# Swapping side chains in a minibinder for a halobacterial DUF2795 protein

The target is a DUF2795 domain-containing protein from Halobacteria.

Target sequence: MGAITLNELTDRLATLSYPVSLETVDRELGDTTLQLADGETTIGETLELVGTDRFDSENELESELFGALPRNAVGEPYQSEGEG

Starting binder sequence: SLAEKYKKILERSVENMPDFVEQAEKYDDNILAKAVAAANFLFEKRSKYLSKKDKKEIVEASIKVAEEIKEKVKDEKAKKEIEENIEKLKALIN

Modelled complex:
């Protein structure tokens, strides 16, 4: 529902009560779209890639989400992935 | 194994950081600083499960990209935050 940028992510995650389970984050925010520089994802899709199912703080949840962002959507620069 | 799982998670985290460098002009300086801080947090949480070789390789790659992000950042507060997190990353491999 609606779209936010990474700059707005902190405020959205701050609406949760910590510690919070992955299941609760997905239920509350999973449909939220994250708009990135060269694409988008949802918090729900990003949660599928995190390595934990529980977050003790907003900072922990935000850090896990940053680490799980889809590579191409964050920025799709010219790379040596065979685009030549 | 658990070590292989955590290695893959941390490798994914590092794979995202070069895109922040390439698209730095599209993100606020505080977002660039958060990308570096997030990497440090994830490594502090999980690097102990990696071999010394894997930890060194992955953490060094993060430091290199974090220094590139720092060069793109103009805000002095954000730059200092990145510097602090780079020092924390260096401490993980010393």
């Amino acid at each position: 529902m609606g779209a936010i940028t990474l700059n707005e992510l902190t405020d959205r995650l701050a609406t949760l009560s910590y510690p919070v389970s992955l299941e609760t984050v997905d239920r509350e925010l999973g449909d939220t779209t994250l708009q990135l520089a060269d694409g988008e994802t949802t918090i729900g899709e990003t949660l599928e890639l995190v390595g934990t199912d529980r977050f003790d703080s907003e900072n922990e949840l935000e850090s896990e989400l940053f680490g799980a962002l889809p590579r191409n959507a964050v920025g799709e620069p010219y790379q040596s992935e065979g685009e030549g | 194994s658990l070590a292989e799982k955590y290695k893959k998670i941390l490798e994914r985290s590092v794979e995202n950081m070069p895109d922040f460098v390439e698209q730095a002009e599209k993100y606020d300086d505080n977002i660039l600083a958060k990308a570096v801080a997030a990497a440090n947090f994830l490594f502090e949480k999980r690097s102990k499960y990696l071999s010394k070789k894997d930890k060194k390789e992955i953490v060094e790659a993060s430091i290199k990209v974090a220094e590139e992000i720092k060069e793109k950042v103009k805000d002095e507060k954000a730059k200092k935050e990145i510097e602090e997190n780079i020092e924390k990353l260096k401490a993980l491999i010393n």

All structures and changes in binding described here come from computation, not from measurement.

## 1. F20R

In the binder's first helix, F20 rests against target L6 and F66. How would you characterise the predicted outcome of F20R?

Result: Impaired binding is predicted. Arginine only grazes target F66 and L69, and its charged tip probably suits this hydrophobic patch less well than an aromatic ring.

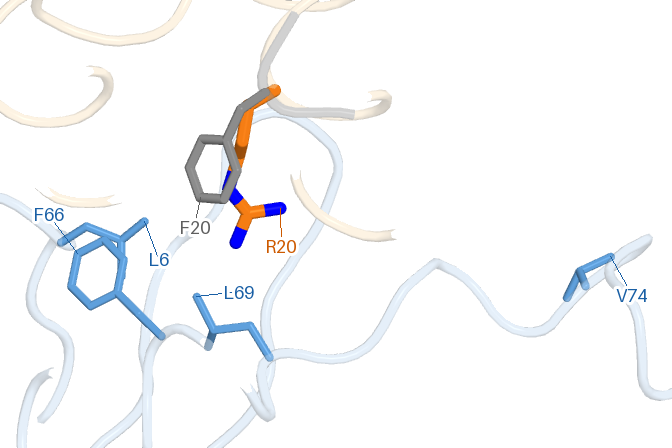
F20R, with the old side chain in gray, the new one in orange, and target L6, F66, L69 and V74 in blue. In every panel, a dashed line is a polar contact in that particular model; the text follows the consensus of the predictions, so the two can differ.

## 2. Y27Q

Binder loop residue Y27 contacts target L6 and A37 and hydrogen-bonds to the latter's backbone. Does Y27Q reduce predicted binding?

Result: Yes, it does. Glutamine bonds to the backbone of target Q35 instead, and the binder shifts, losing contacts that include F20 with target F66. The ring may help hold the binder in position.

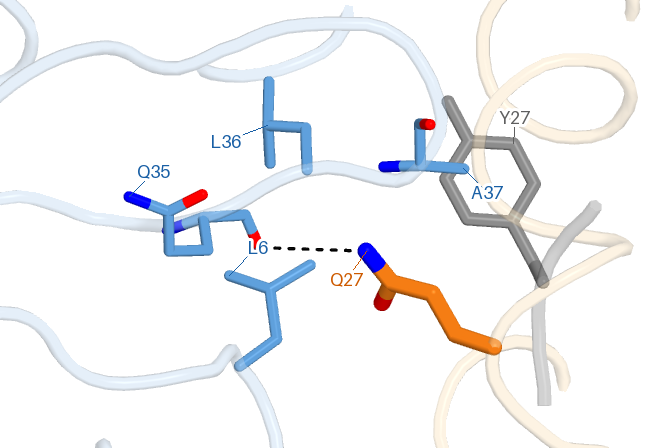
Y27Q near target L6, Q35, L36 and A37, with the old binder overlaid on the new pose.

## 3. Q23I

Q23, in the binder's first helix, leans on target A37. Is Q23I predicted to be better, worse or a tie?

Result: Worse. Isoleucine touches both target L36 and A37, but binder I31 loses target F66. The branched side chain may disturb the packing nearby.

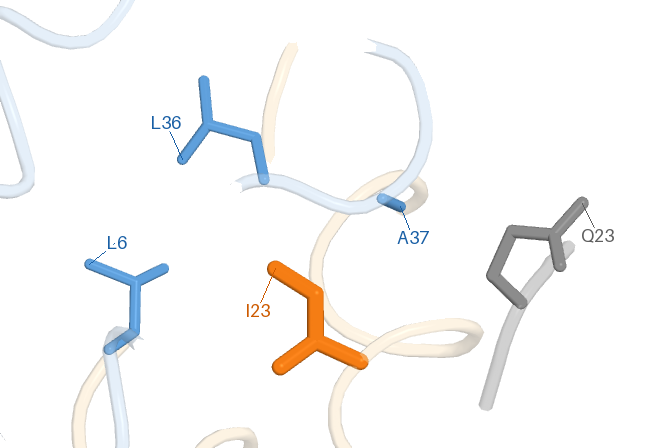
Q23I near target L6, L36 and A37, with the old binder overlaid on the new pose.

## 4. Y27M

Binder Y27 lies against target L6 and A37, with a hydrogen bond to the target backbone. What outcome would you expect from Y27M?

Result: Weaker predicted binding. Methionine keeps target L6 but loses A37 and the hydrogen bond. Together with Y27Q, this suggests that the site favors tyrosine's combination of ring and hydroxyl.

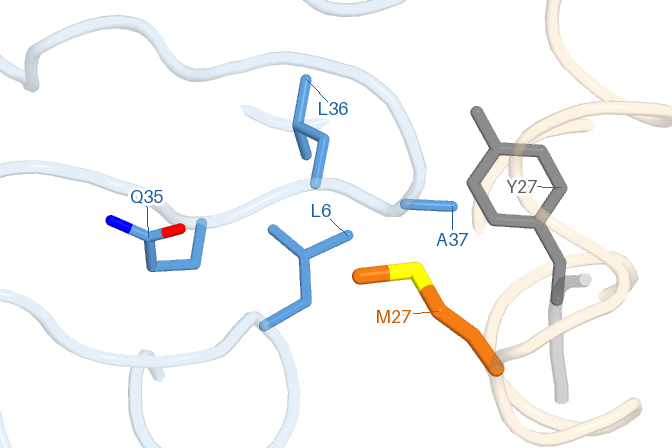
Y27M near target L6, Q35, L36 and A37, with the old binder overlaid on the new pose.

## 5. L42M

L42, in the binder's second helix, sits against target E64. Does L42M reduce predicted binding?

Result: No, it holds. Methionine keeps target E64 and reaches G67, but the added contact brings no clear benefit, so the incumbent (the best design so far) keeps leucine.

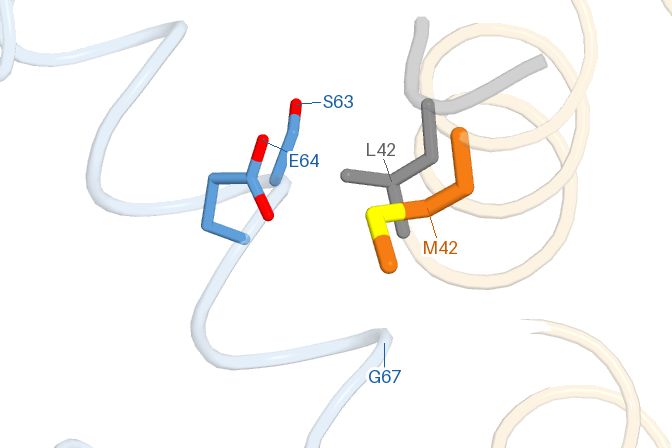
L42M beside target S63, E64 and G67.

## 6. K5R

K5, early in the binder's first helix, just brushes target G51. Would you tag the K5R prediction better, worse or tie?

Result: Tie. Arginine makes no lasting target contact, and keeping the charge at this fringe position probably changes little. The incumbent stays.

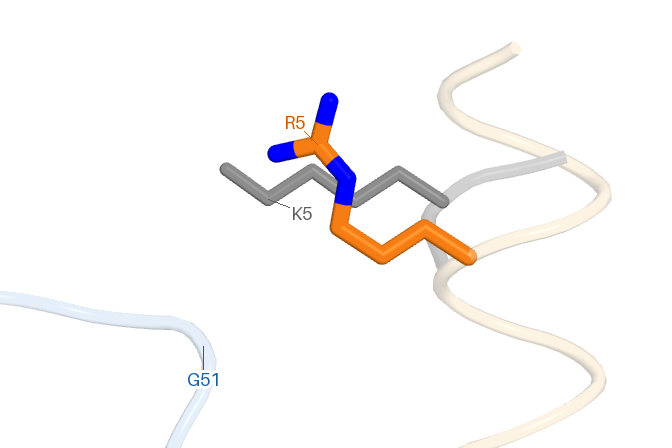
K5R with target G51.

## 7. A35G

The methyl group of A35, in the binder's second helix, meets target F66. How does A35G affect predicted binding?

Result: It impairs it. Glycine hardly reaches target F66. Removing the methyl probably leaves a gap and may also loosen the helix.

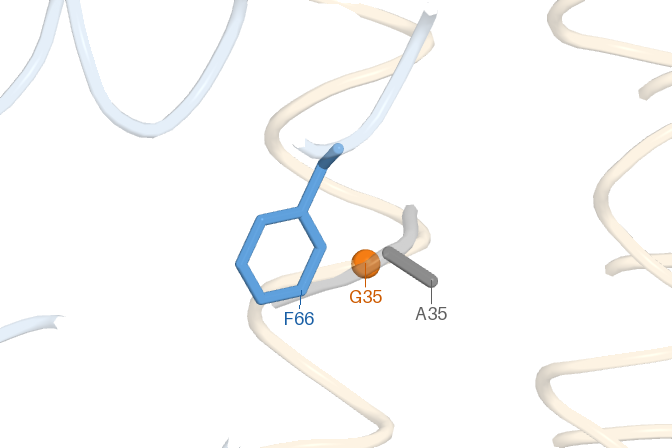
A35G with target F66.

## 8. D19L/K34W/A38Q/L42W

Binder D19 touches target R71, and binder K34 pairs with target E62 while lying on F66. Binder A38 and L42 together cover target S63, E64 and F66. Does D19L/K34W/A38Q/L42W reduce predicted binding?

Result: Yes, greatly. No reliable bound arrangement emerges, so the new contacts are unknown. Crowding and a lost salt bridge are plausible causes, but no single swap can be blamed.

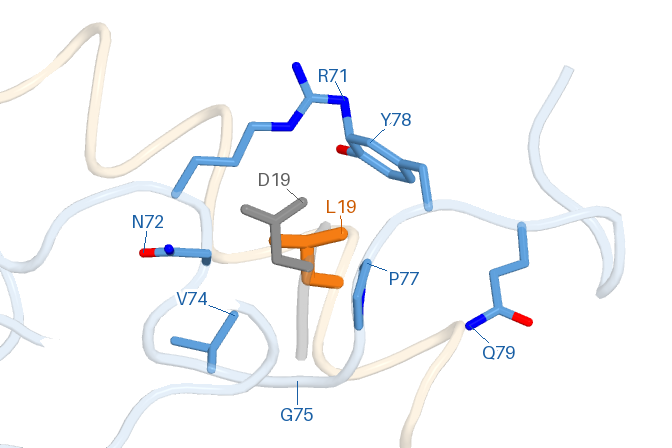
D19L with nearby target residues, including R71, N72 and Y78.

## 9. S62A

S62, in the binder's third helix, has no stable contact with the target. Is S62A predicted to be better, worse or a tie?

Result: Better, and this candidate becomes the incumbent. Alanine also stays off the target, so contacts do not explain the gain. Its preference for helices may steady the fold.

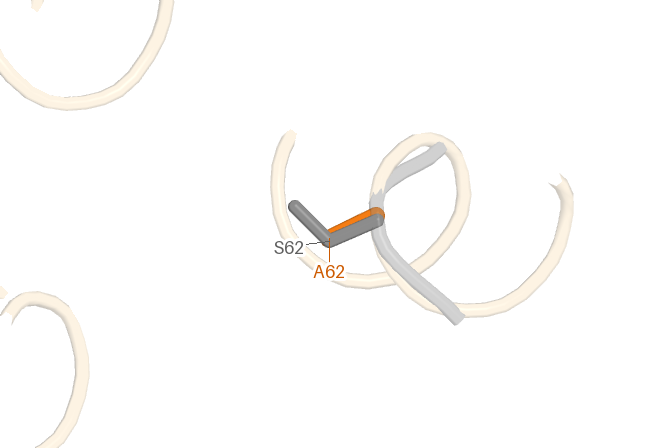
S62A, with no target residue near enough to show.

## 10. R46Y

R46, in the binder's second helix, forms a salt bridge with target E64. How would you characterise the predicted outcome of R46Y?

Result: Improved binding is predicted, and R46Y joins S62A in the incumbent. Tyrosine hydrogen-bonds to target E64 and lies against both it and target G51. Added packing with a polar link retained probably outweighs the lost charge pair.

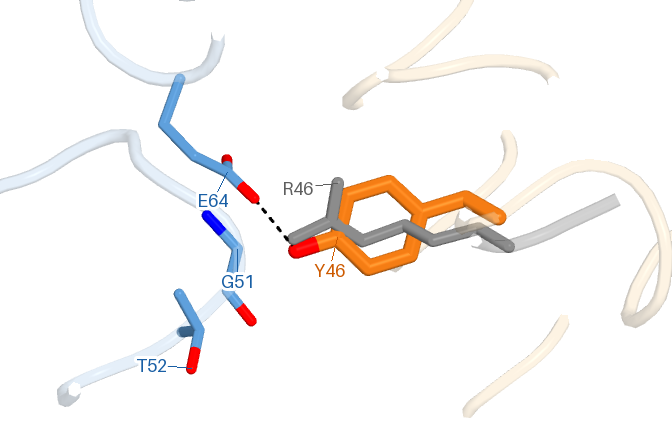
R46Y beside target G51, T52 and E64.

## 11. E71K

E71, in the binder's third helix, makes no lasting target contact. Does E71K reduce predicted binding?

Result: No, it stays about level. Lysine finds no target partner either, which likely explains why reversing the charge matters little. The swap is not kept.

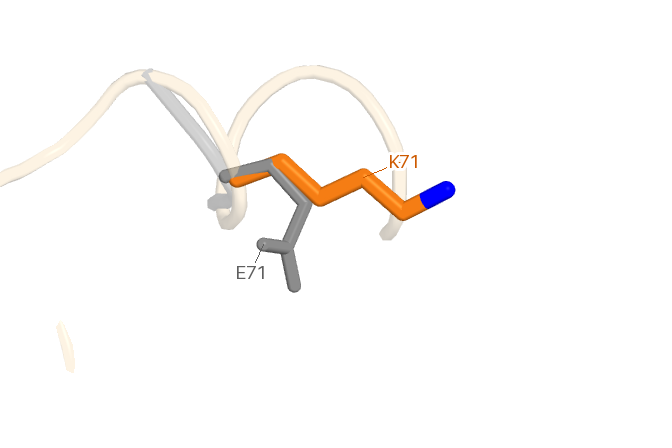
E71K, with no target residue near enough to show.

## 12. E15K

E15, in the binder's first helix, makes a salt bridge with target R71. Which tag fits the E15K prediction: better, worse or tie?

Result: Tie, so the incumbent stands. A backbone hydrogen bond to target R71 replaces the salt bridge, suggesting that this charge pair is dispensable.

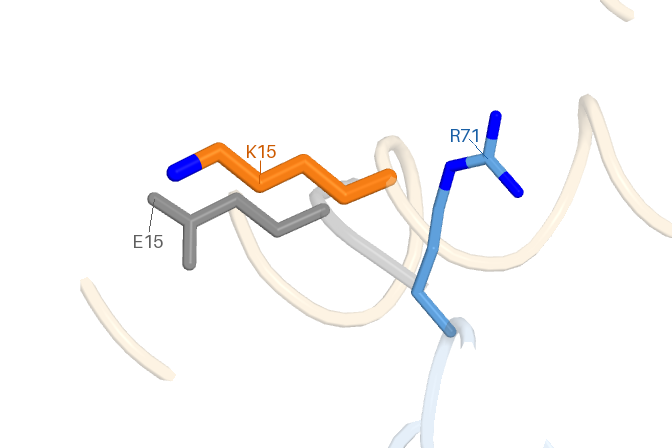
E15K with target R71.

## 13. E15K/P18V/Q23N/E60K

Binder E15 pairs with target R71 and binder Q23 touches target A37, while the binder's P18 and E60 lack stable target contacts. What outcome would you expect from E15K/P18V/Q23N/E60K?

Result: Stronger predicted binding, and all four swaps enter the incumbent. K15 grazes target R71 and A73, N23 keeps target A37, and V18 and K60 remain off the interface. Elsewhere, binder I9 gains target G51 and binder F20 gains target L69. Removing proline may relax the first helix, but only E15K has been tried alone, and it ties, so the credit belongs to the group.

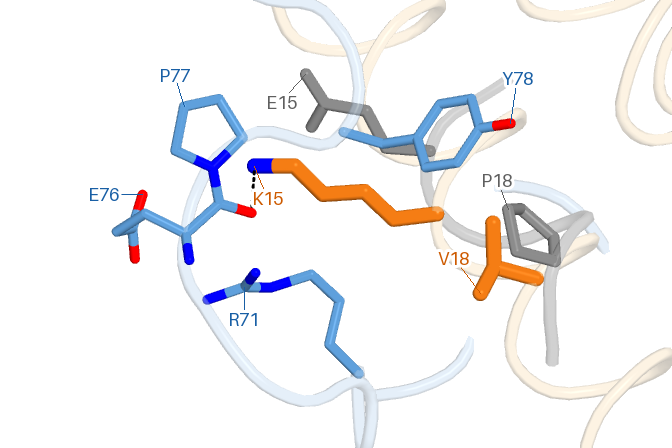
E15K and P18V with target R71, E76, P77 and Y78.

## 14. E11S

E11, in the binder's first helix, has no regular target partner. Does E11S reduce predicted binding?

Result: No, it holds. Serine has no partner either, and the small contact changes elsewhere appear to balance out. The incumbent keeps E11.

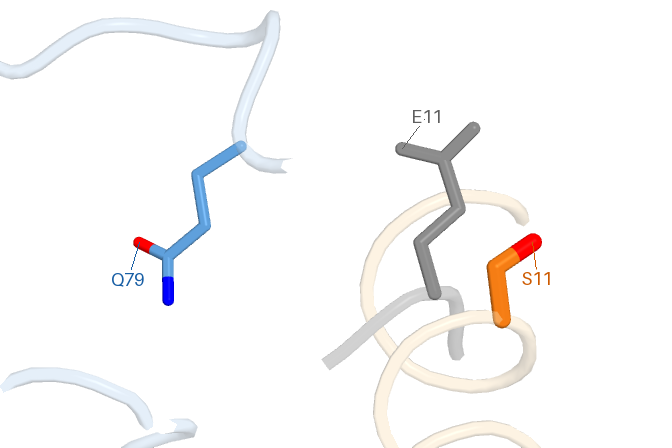
E11S with target Q79.

## 15. E11M/K15V/I31F/F41W

Binder E11 is off the interface, and K15 skims target R71 and A73. In the second helix, binder I31 meets target L6 and N7, and binder F41 meets target E60 and S63. Is E11M/K15V/I31F/F41W predicted to be better, worse or a tie?

Result: Far worse. M11 stays free, V15 grazes target E76, F31 contacts target L6 and F66, and W41 extends to target E64. Binder N16 loses its hydrogen bonds to the backbone of target G67 and L69. The larger rings may wedge the surfaces apart, though no swap is isolated here.

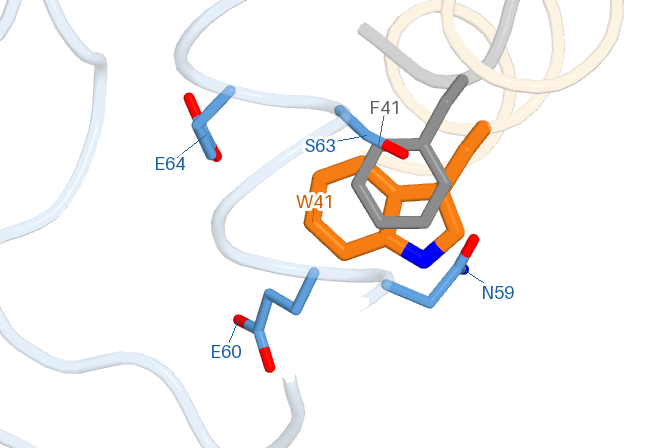
F41W beside target N59, E60, S63 and E64.

## 16. F41L

The ring of binder F41 lies across target E60 and S63. How does F41L affect predicted binding?

Result: It is essentially unchanged, and the incumbent keeps F41. Leucine retains only target S63, suggesting that a smaller hydrophobic side chain is enough here.

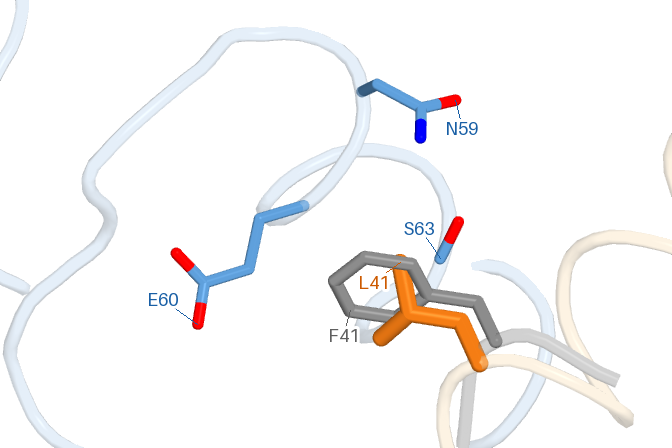
F41L beside target N59, E60 and S63.

## 17. Y27G/D28Q/I31Y/K60N

Binder Y27 holds target L6 and A37, binder D28 hydrogen-bonds to target N7, and binder I31 touches target L6 and N7. Binder K60 is off the interface. Does Y27G/D28Q/I31Y/K60N reduce predicted binding?

Result: Yes, sharply. The binder shifts, G27, Q28 and N60 make no lasting target contact, and Y31 keeps only target L6. Losing the loop's hold is a likely contributor, consistent with the single swaps at Y27, but the other changes may share the blame.

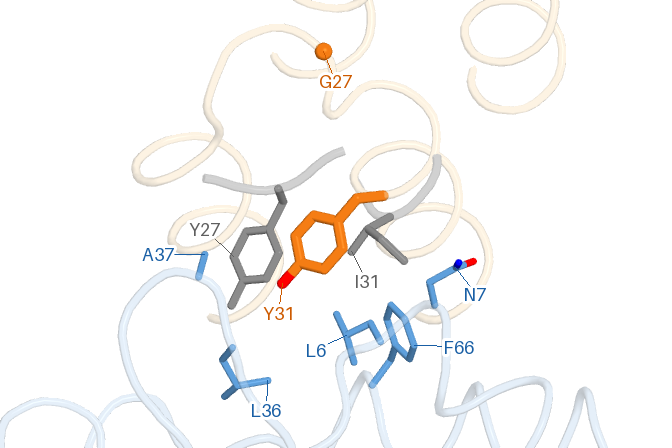
I31Y and Y27G with target L6, N7, L36, A37 and F66.

## 18. I58Y

I58, in the binder's third helix, has no stable target contact. Would you tag the I58Y prediction better, worse or tie?

Result: Tie, and the incumbent stays. Tyrosine does not engage the target either, and the fold apparently has room for it.

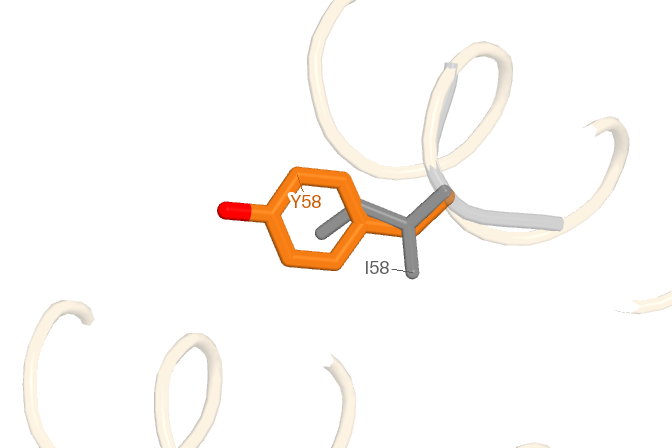
I58Y, with the old binder overlaid on the new pose and no target residue near enough to show.

## 19. A35F

Binder A35 sits directly against target F66. How would you characterise the predicted outcome of A35F?

Result: Impaired binding is predicted. The new ring contacts target F66, but binder F20 loses that partner and binder I9 loses target G51. Since glycine also fares worse, the space seems sized for alanine.

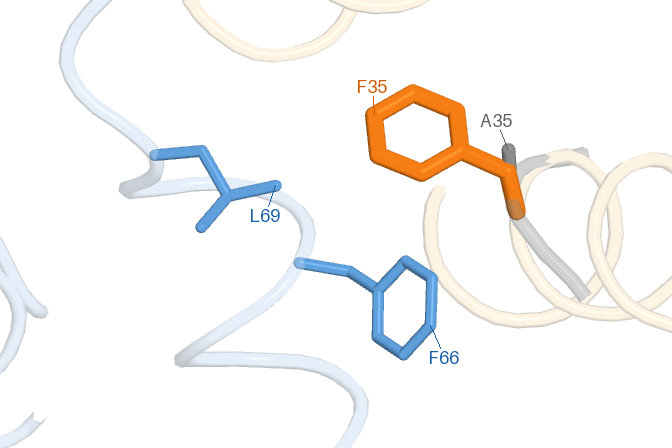
A35F beside target F66 and L69.

## The best design

The final incumbent, from candidate 13, carries E15K/P18V/Q23N/R46Y/E60K/S62A. It is predicted to bind far better than the starting design, and its interface is modelled with confidence.

Final binder sequence: SLAEKYKKILERSVKNMVDFVENAEKYDDNILAKAVAAANFLFEKYSKYLSKKDKKEIVKAAIKVAEEIKEKVKDEKAKKEIEENIEKLKALIN

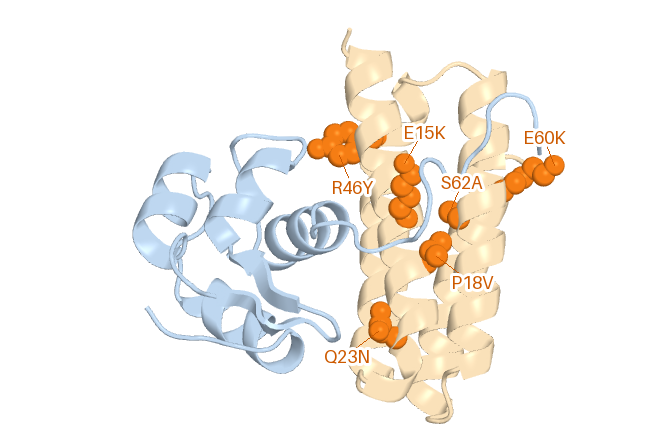
The final complex, with the target in pale blue, the binder in pale orange and side chains that differ from the start as orange spheres.

## What this target wants from a binder

The predictions favor closely fitted hydrophobic cover for target L6 and F66: an aromatic ring at binder position 20 and a small alanine at 35, with binder I31 and A38 alongside. In the binder's loop they favor Y27, which both packs and bonds to the backbone of target A37.

Around this core, the best model has binder N16 bonding to the backbone of target F66, G67 and L69, and binder K34 and K45 pairing with the target's acidic E60, E62 and E64, though none of these is tested alone. Tyrosine is favored over arginine at binder position 46. Position 41 accepts phenylalanine or leucine, and 42 accepts leucine or methionine. Away from the interface, alanine is favored at binder position 62, perhaps for helix stability.

The predictions argue against arginine at binder position 20, isoleucine at 23, glycine or phenylalanine at 35, replacing Y27, and adding several bulky side chains to the second helix at once.